Designing a minibinder against a cupin type-2 domain-containing protein

The surface the binder covers includes an arginine-rich strand and loop near the target's N-terminus, a neighbouring patch with histidines and aromatic side chains, and strands near the C-terminus. The target is a cupin type-2 domain-containing protein, possibly just one domain of it, and the binder is a 64-residue miniprotein.

Target sequence: MQKINSDSLKPRRWRSPKRKYGASLQELSVALGRDDKSTDLLARHPFDVSIVTLAPGQTFCPLHAHDAQWEFYHVIAGQGVAREIESETKVGPGDAFLFRPGEAHQLRNDSDTDFIYYVIADNPVSDHAYYPDSKKWIVSQPEQQLIRSEPIDYFDGEE

Starting binder: GKVTIEYEQYDPEYHAVQPVKIEFPVSDGELSPEDRENVEDLIEILEDQGISPEAVERLRALLQ

This is the structural model for those sequences.
């Protein structure tokens, strides 16, 4: 058995260049040896587990939908907002919710205290994401990049 | 003028290091108070990640 106490983890901070997005994370599954670049499930783990802290006014990341990943949330402390394409839901301590593949979501702290939650995701070997607000995709093969697309005919350029 | 800093930042959503570009307007060789705070915060994040040491040096130079 490997064991860690989250209190022993130094939170890792992340922030967008213009500070519109940001969070502090205690990455529990990473601390227990998760290697997300491996295709071996023993090394990759079937799940990713973190404690997220959003300071007052923070939004974690842009609204996005995964193609394959499921995300489960459980609120530990404080309160915030879970945004979807056409709705927002207030969430607080003890609330549990999840987002399925294709379900766009964004968490933010609209309050004056810290908003703290567990996020648990499965760990699909292949995934991509769509960002409805900016109408772009993140793809990981052949290399990770952000793209915009224009629908084209299947046989365009093939014949 | 402006100063452009390119750096790499760990993206916890995709567990990948991503290239990032940020621009700071500089008037008479000085950053705005908001941009000074942003630079200080960015240095702390990048030092914590242990990547992009050249970007940290350029960011520190902006504060002097």
């Amino acid at each position: 058995m490997q064991k860690i106490n989250s209190d022993s983890l130094k939170p890792r901070r992340w922030r967008s260049p213009k500070r519109k997005y940001g969070a502090s994370l205690q990455e529990l599954s990473v601390a227990l040896g998760r290697d997300d670049k491996s295709t071996d499930l023993l090394a990759r783990h079937p799940f990713d587990v973190s404690i997220v802290t959003l300071a007052p006014g923070q939004t974690f990341c842009p609204l996005h939908a995964h193609d394959a990943q499921w995300e489960f949330y459980h609120v530990i402390a404080g309160q915030g907002v879970a945004r979807e394409i056409e709705s927002e839901t207030k969430v607080g301590p003890g609330d549990a919710f999840l987002f399925r593949p294709g379900e766009a979501h964004q968490l933010r702290n609209d309050s004056d205290t810290d908003f703290i939650y567990y996020v648990i995701a499965d760990n699909p070997v292949s995934d991509h994401a769509y960002y409805p607000d900016s109408k772009k995709w993140i793809v990981s093969q052949p290399e990770q990049q952000l793209i915009r697309s224009e629908p084209i005919d299947y046989f365009d350029g093939e014949e | 003028g402006k100063v452009t800093i390119e750096y790499e930042q760990y993206d916890p959503e995709y567990h990948a290091v991503q290239p990032v570009k940020i621009e700071f307007p500089v008037s008479d060789g000085e950053l705005s108070p908001e941009d000074r705070e942003n630079v200080e915060d960015l240095i702390e994040i990048l030092e914590d990640q242990g990547i992009s040491p050249e970007a940290v040096e350029r960011l520190r130079a902006l504060l002097q």

All structures and binding effects described here come from prediction, not measurement. Each step mutates the parent, meaning the best design so far, and is judged against it.

Step 1. E37→D and D41→E, both in the binder's first helix, are together predicted to be harmless. Position 37 goes from grazing target R19 to having no lasting contact. Binder D41 forms salt bridges with target R13 and R15, whereas the longer glutamate pairs with R15 and R19. The acid changes partners within the arginine cluster, the pair of mutations brings no net gain, and the parent stays.

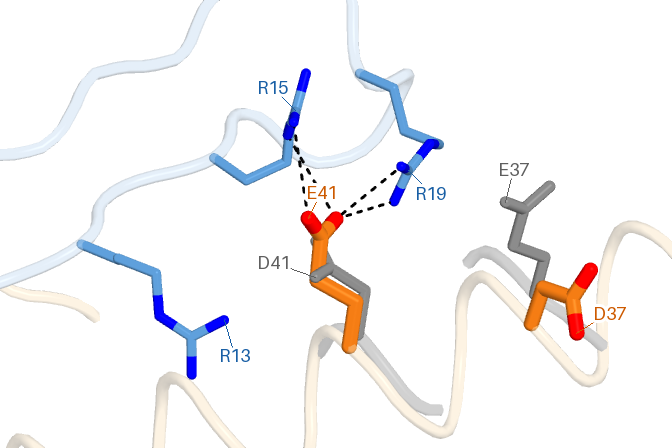
D41→E and E37→D with target R13, R15 and R19; in the close-ups, old side chains are gray, new ones orange and target residues blue. Throughout, dashed lines are the polar contacts of just the one model drawn; a bond that most other predictions lack is treated as absent in the text.

Step 2. Y7→F, in the binder's first strand, scores below the parent. The tyrosine only brushes target P17, yet removing its hydroxyl leaves a binder that cannot be placed reliably on the target. So faint a contact does not explain the result. Y7 is kept.

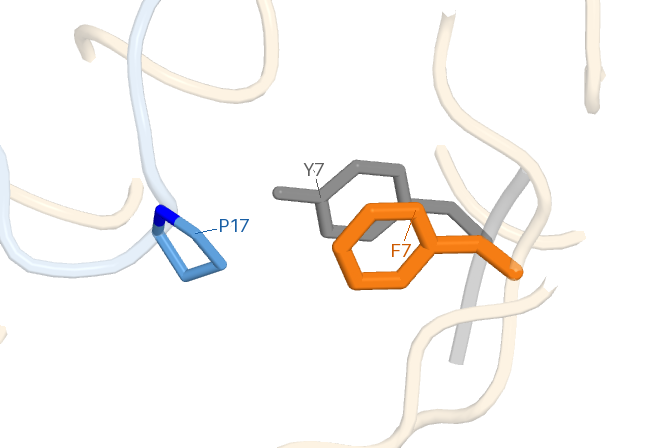
Y7→F beside target P17.

Step 3. E13→L in a binder loop and A16→Q in the second strand leave predicted binding about level. Binder E13 hydrogen-bonds to target H64 and H66 but lies near the like charge of target E71; leucine instead rests against target W14, F60 and C61. Binder Q16 makes a hydrogen bond to target Q144, which alanine hardly reaches. Gains and losses may cancel, and neither mutation is carried forward.

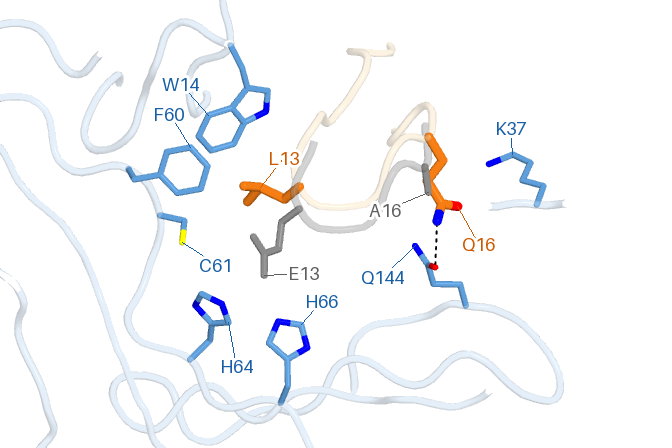
E13→L and A16→Q with target W14, K37, F60, C61, H64, H66 and Q144.

Step 4. For Y10→E, in the binder's first strand, the predicted effect is neutral. The tyrosine lies against target R12, while glutamate only skims it and forms no salt bridge despite the opposite charge. Nearby, binder P12 trades target L25 for F60, and binder Y14 gains a hydrogen bond to target H66. The ring at position 10 seems dispensable, but the parent is unchanged.

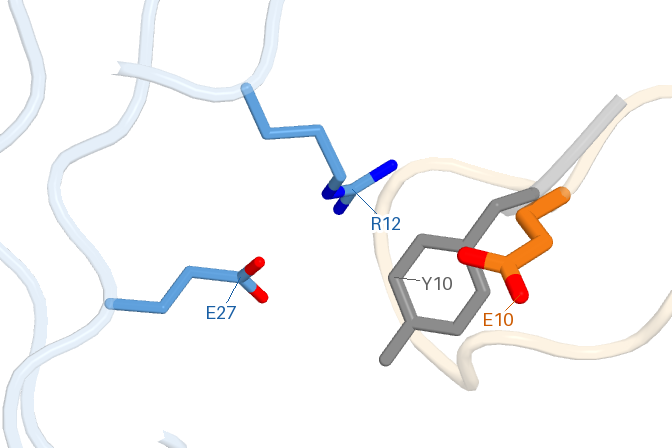
Y10→E with target R12 and E27.

Step 5. I45→Y, in the first helix, is predicted to be helpful. Isoleucine sits against target R13 and R15. Tyrosine keeps that contact, extends it to target W14 and hydrogen-bonds to the backbone of R13. Binder Y10 and H15 also gain hydrogen bonds to target E27, although binder D41 loses its salt bridge to R13. A broad ring probably covers this strand better, since the long stems of arginines offer surface to lie on. This design becomes the parent.

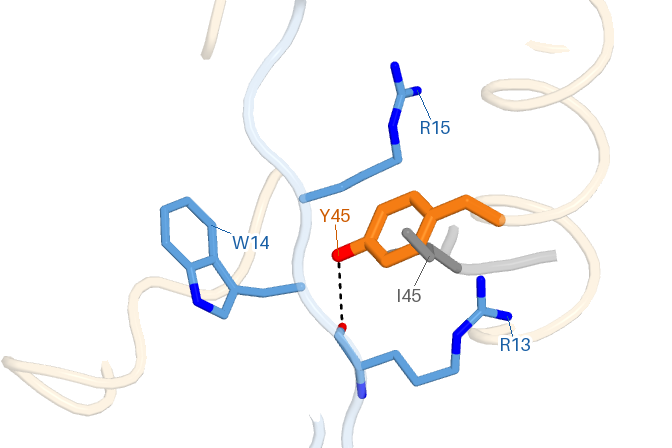
I45→Y with target R13, W14 and R15.

Step 6. With Y45→Q, the predicted effect is strongly negative, and no dependable bound arrangement emerges. Glutamine can form hydrogen bonds, but it lacks the ring that the parent lays across target R13, W14 and R15. As isoleucine also supports a complex, the likely requirement is nonpolar bulk, best supplied so far by tyrosine. Y45 remains.

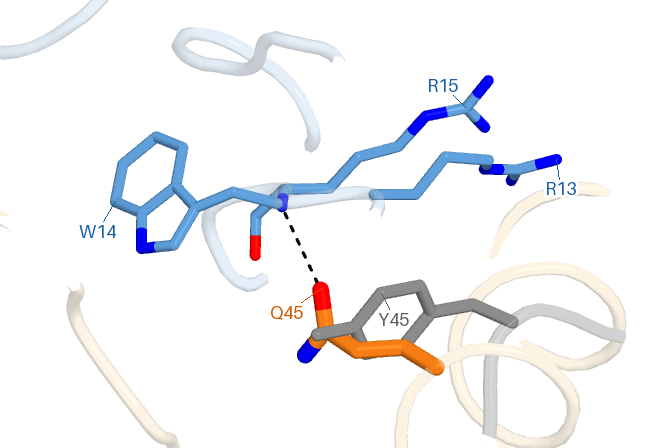
Y45→Q with target R13, W14 and R15.

Step 7. D41→L scores far below the parent. Binder D41 makes a salt bridge with target R15 and touches R19; with leucine, the binder's position on the target becomes uncertain. A branched hydrocarbon cannot balance the surrounding positive charge, which is a plausible cause. The mutation is dropped.

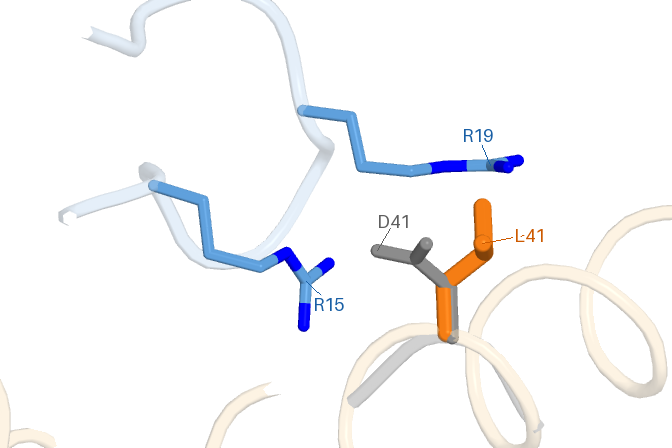
D41→L with target R15 and R19, the variant laid onto the parent's pose.

Step 8. D41→E, this time alone, is predicted to be harmful. Glutamate keeps the salt bridge to target R15 and adds one to R19, but binder L42 comes away from R15, and binder Y10 and H15 lose contacts with target E27. The extra methylene may disturb how the binder sits. The same mutation was tolerated in step 1, alongside E37→D and before Y45 arrived, so its cost appears to depend on context. D41 stays.

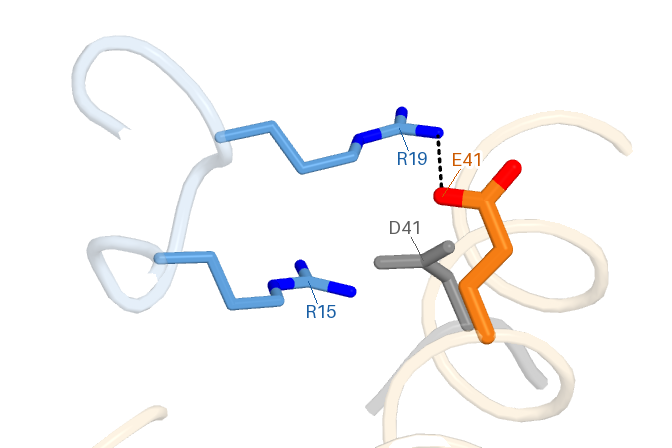
D41→E with target R15 and R19.

Step 9. N38→Q and Q49→R, both in the first helix, have a negative predicted effect. Binder N38 hydrogen-bonds to target R15 and the backbone of P17; glutamine bonds instead to R19 and the backbone of S16. Binder R49 gives up Q49's bond to the target R13 backbone and forms salt bridges with target E27 and D36, while coming close to the like charge of target R12. The binder shifts, and its Q9 loses a hydrogen bond to the target R15 backbone. The cost cannot be assigned to either mutation, and both are discarded.

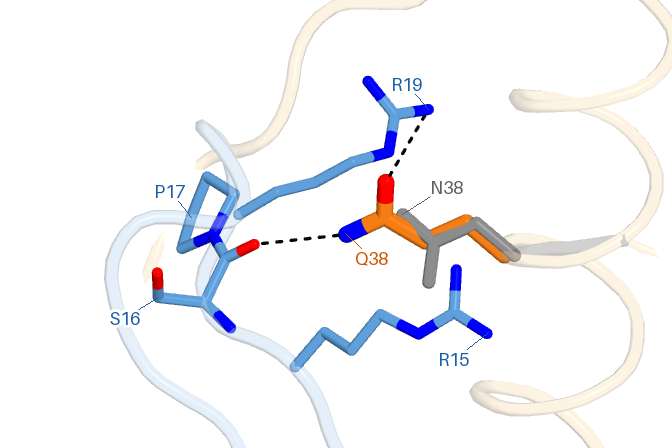
N38→Q with target R15, S16, P17 and R19, the old binder laid onto the new pose.

Step 10. Y14→M, in the binder loop that also holds E13, is predicted to be harmless. Both side chains rest on target I138, so a flexible nonpolar chain appears able to stand in for the ring. Binder H15 loses its hydrogen bond to target E27 with no evident penalty. Without a gain, the parent keeps Y14.

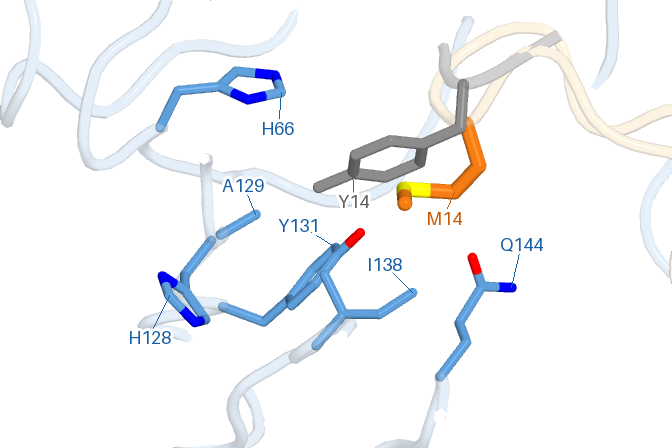
Y14→M with target H66, H128, A129, Y131, I138 and Q144.

Step 11. N38→D scores below the parent. Aspartate forms a salt bridge with target R19 but loses asparagine's hydrogen bonds to target R15 and the P17 backbone. The two side chains are nearly the same size, but only the amide can donate a hydrogen bond to a backbone carbonyl, and that ability may matter more here than charge. Binder contacts with target E27 also disappear. N38 is retained.

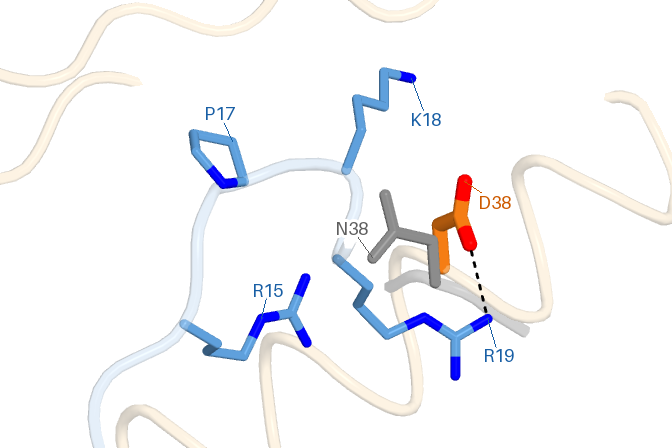
N38→D with target R15, P17, K18 and R19.

Step 12. The predicted effect of I51→K, in the loop after the first helix, is positive. Neither side chain makes lasting contact with the target, so direct contacts do not explain this. Lysine may simply suit the site better and alter how the helix settles. Binder D41 regains its salt bridge to target R13, and binder E34 and E37 engage target R19. Binder D48 loses a salt bridge to R13, and Y45 loses its bond to the R13 backbone, suggesting that this bond is not essential. K51 joins Y45 in the new parent.

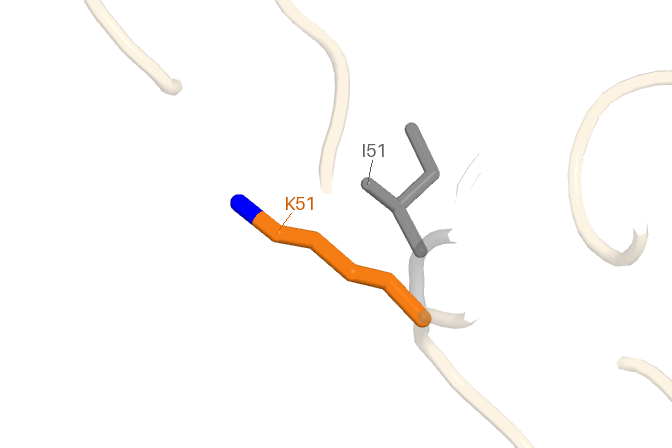
I51→K, with no target residue close enough to be drawn.

Step 13. D41→E and D48→E, which lengthen two acids on the first helix, are together predicted to be harmful. Position 41 exchanges salt bridges with target R13 and R15 for one with R19, and binder position 48 moves from target K10 to R13. Binder N38 also loses its hydrogen bond to R19. The result agrees with step 8, though the share due to E48 is unknown. Both aspartates stay.

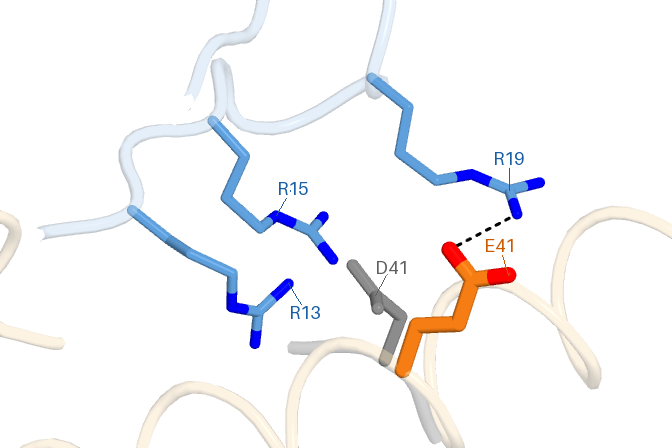
D41→E with target R13, R15 and R19.

Step 14. For N38→Y, the predicted effect is severely negative. In the parent, this asparagine hydrogen-bonds to target R15, R19 and the P17 backbone; with tyrosine, no trustworthy complex is obtained. The ring is probably too large for this polar niche and unable to reproduce the amide's bonds. The parent stands.

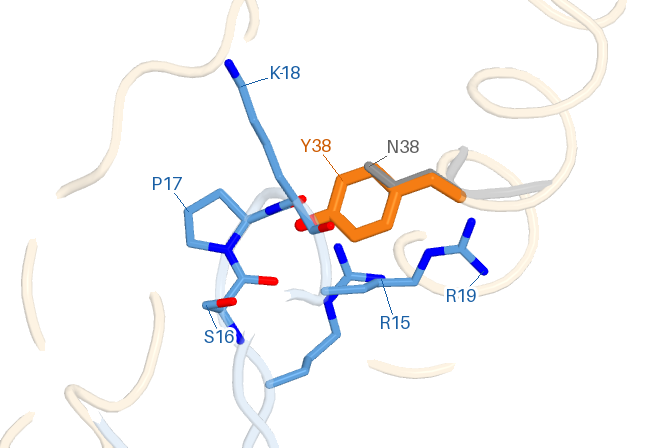
N38→Y with target R15, S16, P17, K18 and R19, the variant laid onto the parent's pose.

Step 15. Y10→D and D11→V, neighbours in the binder's first strand, score above the parent. Binder Y10 leans on target R12 and hydrogen-bonds to E27; aspartate forms a salt bridge with R12 and touches target W14. Binder V11 just reaches target Y131 and I138, where D11 had no lasting contact. Binder Q9 now also rests on target P17, and the backbone of binder E13 bonds to target H66. Glutamate at position 10 gave no benefit in step 4, so the gain could come from the shorter acid, the strand-favouring valine or both. Both are carried forward.

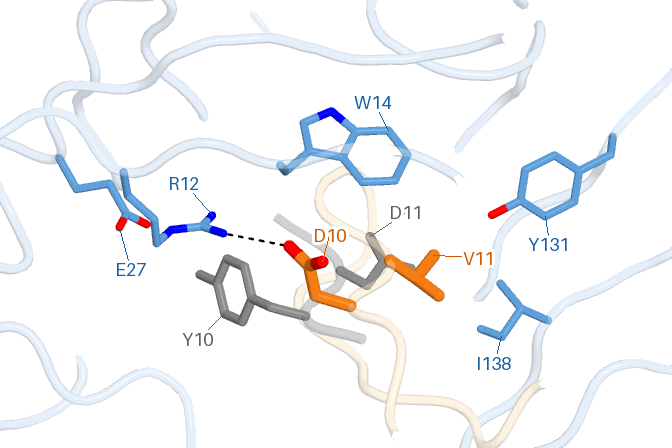
Y10→D and D11→V with target R12, W14, E27, Y131 and I138.

Step 16. D41→N is predicted to be very harmful. Asparagine preserves the size but removes the charge. The salt bridges to target R13 and R15 and a backbone hydrogen bond to R13 give way to contact with R19 and a bond to the target S16 backbone. Binder E44 and D48 pick up salt bridges to those arginines without rescuing the design. Taken with leucine and glutamate, this suggests that position 41 needs both a negative charge and a short reach. D41 is kept.

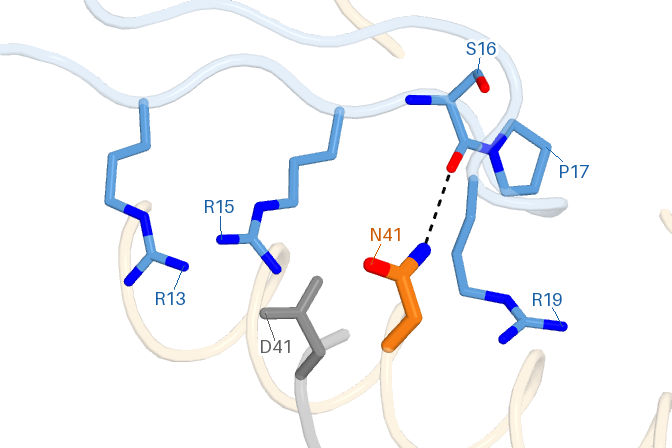
D41→N with target R13, R15, S16, P17 and R19.

Step 17. Q9→A, in the first strand, scores about the same as the parent. Alanine loses glutamine's hydrogen bond to the target R15 backbone and its contact with P17. Binder Y7 and V20 now lie against P17, and binder Q49 bonds to the target R13 backbone, which may compensate. The mutation is not adopted.

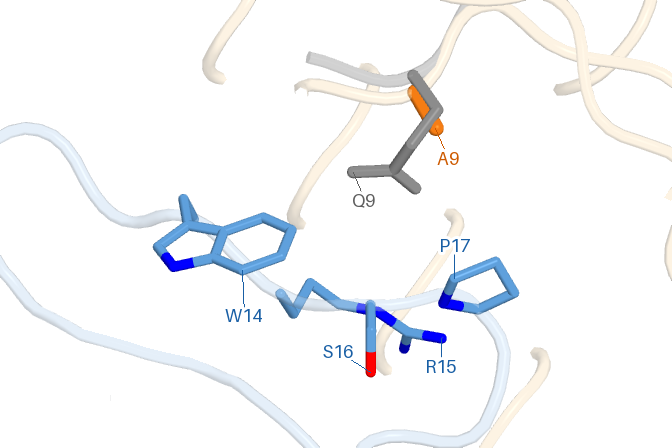
Q9→A with target W14, R15, S16 and P17.

The best design overall is the one from step 15, carrying Y10→D, D11→V, I45→Y and I51→K. It scores far above the starting binder, and its interface is predicted with confidence.

Final binder: GKVTIEYEQDVPEYHAVQPVKIEFPVSDGELSPEDRENVEDLIEYLEDQGKSPEAVERLRALLQ

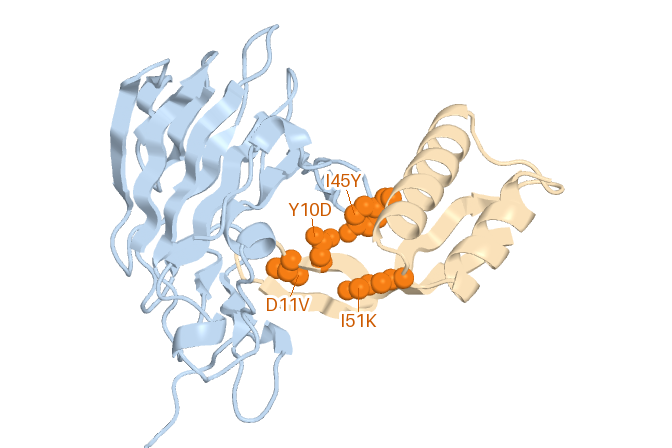
The whole final complex, with the target pale blue, the binder pale orange and the side chains that differ from the start as orange spheres.

The predictions favor a binder that fits closely along the target's R12 to R19 stretch, with three helix positions carrying the interface. Binder position 38 wants a small amide, asparagine, to hydrogen-bond with target R15, R19 and the P17 backbone. Position 41 wants a short acid, aspartate, paired with target R13 and R15. Position 45 wants a broad, largely nonpolar side chain, tyrosine being the best tried, lying across target R13, W14 and R15.

Around this core, the predictions favor binder D10 facing target R12 with V11 beside it, and lysine at position 51, though it makes no lasting target contact. Binder positions 9 and 14 are more forgiving, as is position 13, tested only alongside A16→Q.

The changes to avoid are neutralizing or lengthening binder D41, putting an acid or a bulky ring at position 38, replacing Y45 with a flexible polar side chain, and removing the hydroxyl of Y7. Even on this positively charged surface, a new salt bridge does not reliably improve predicted binding when it displaces well-placed contacts.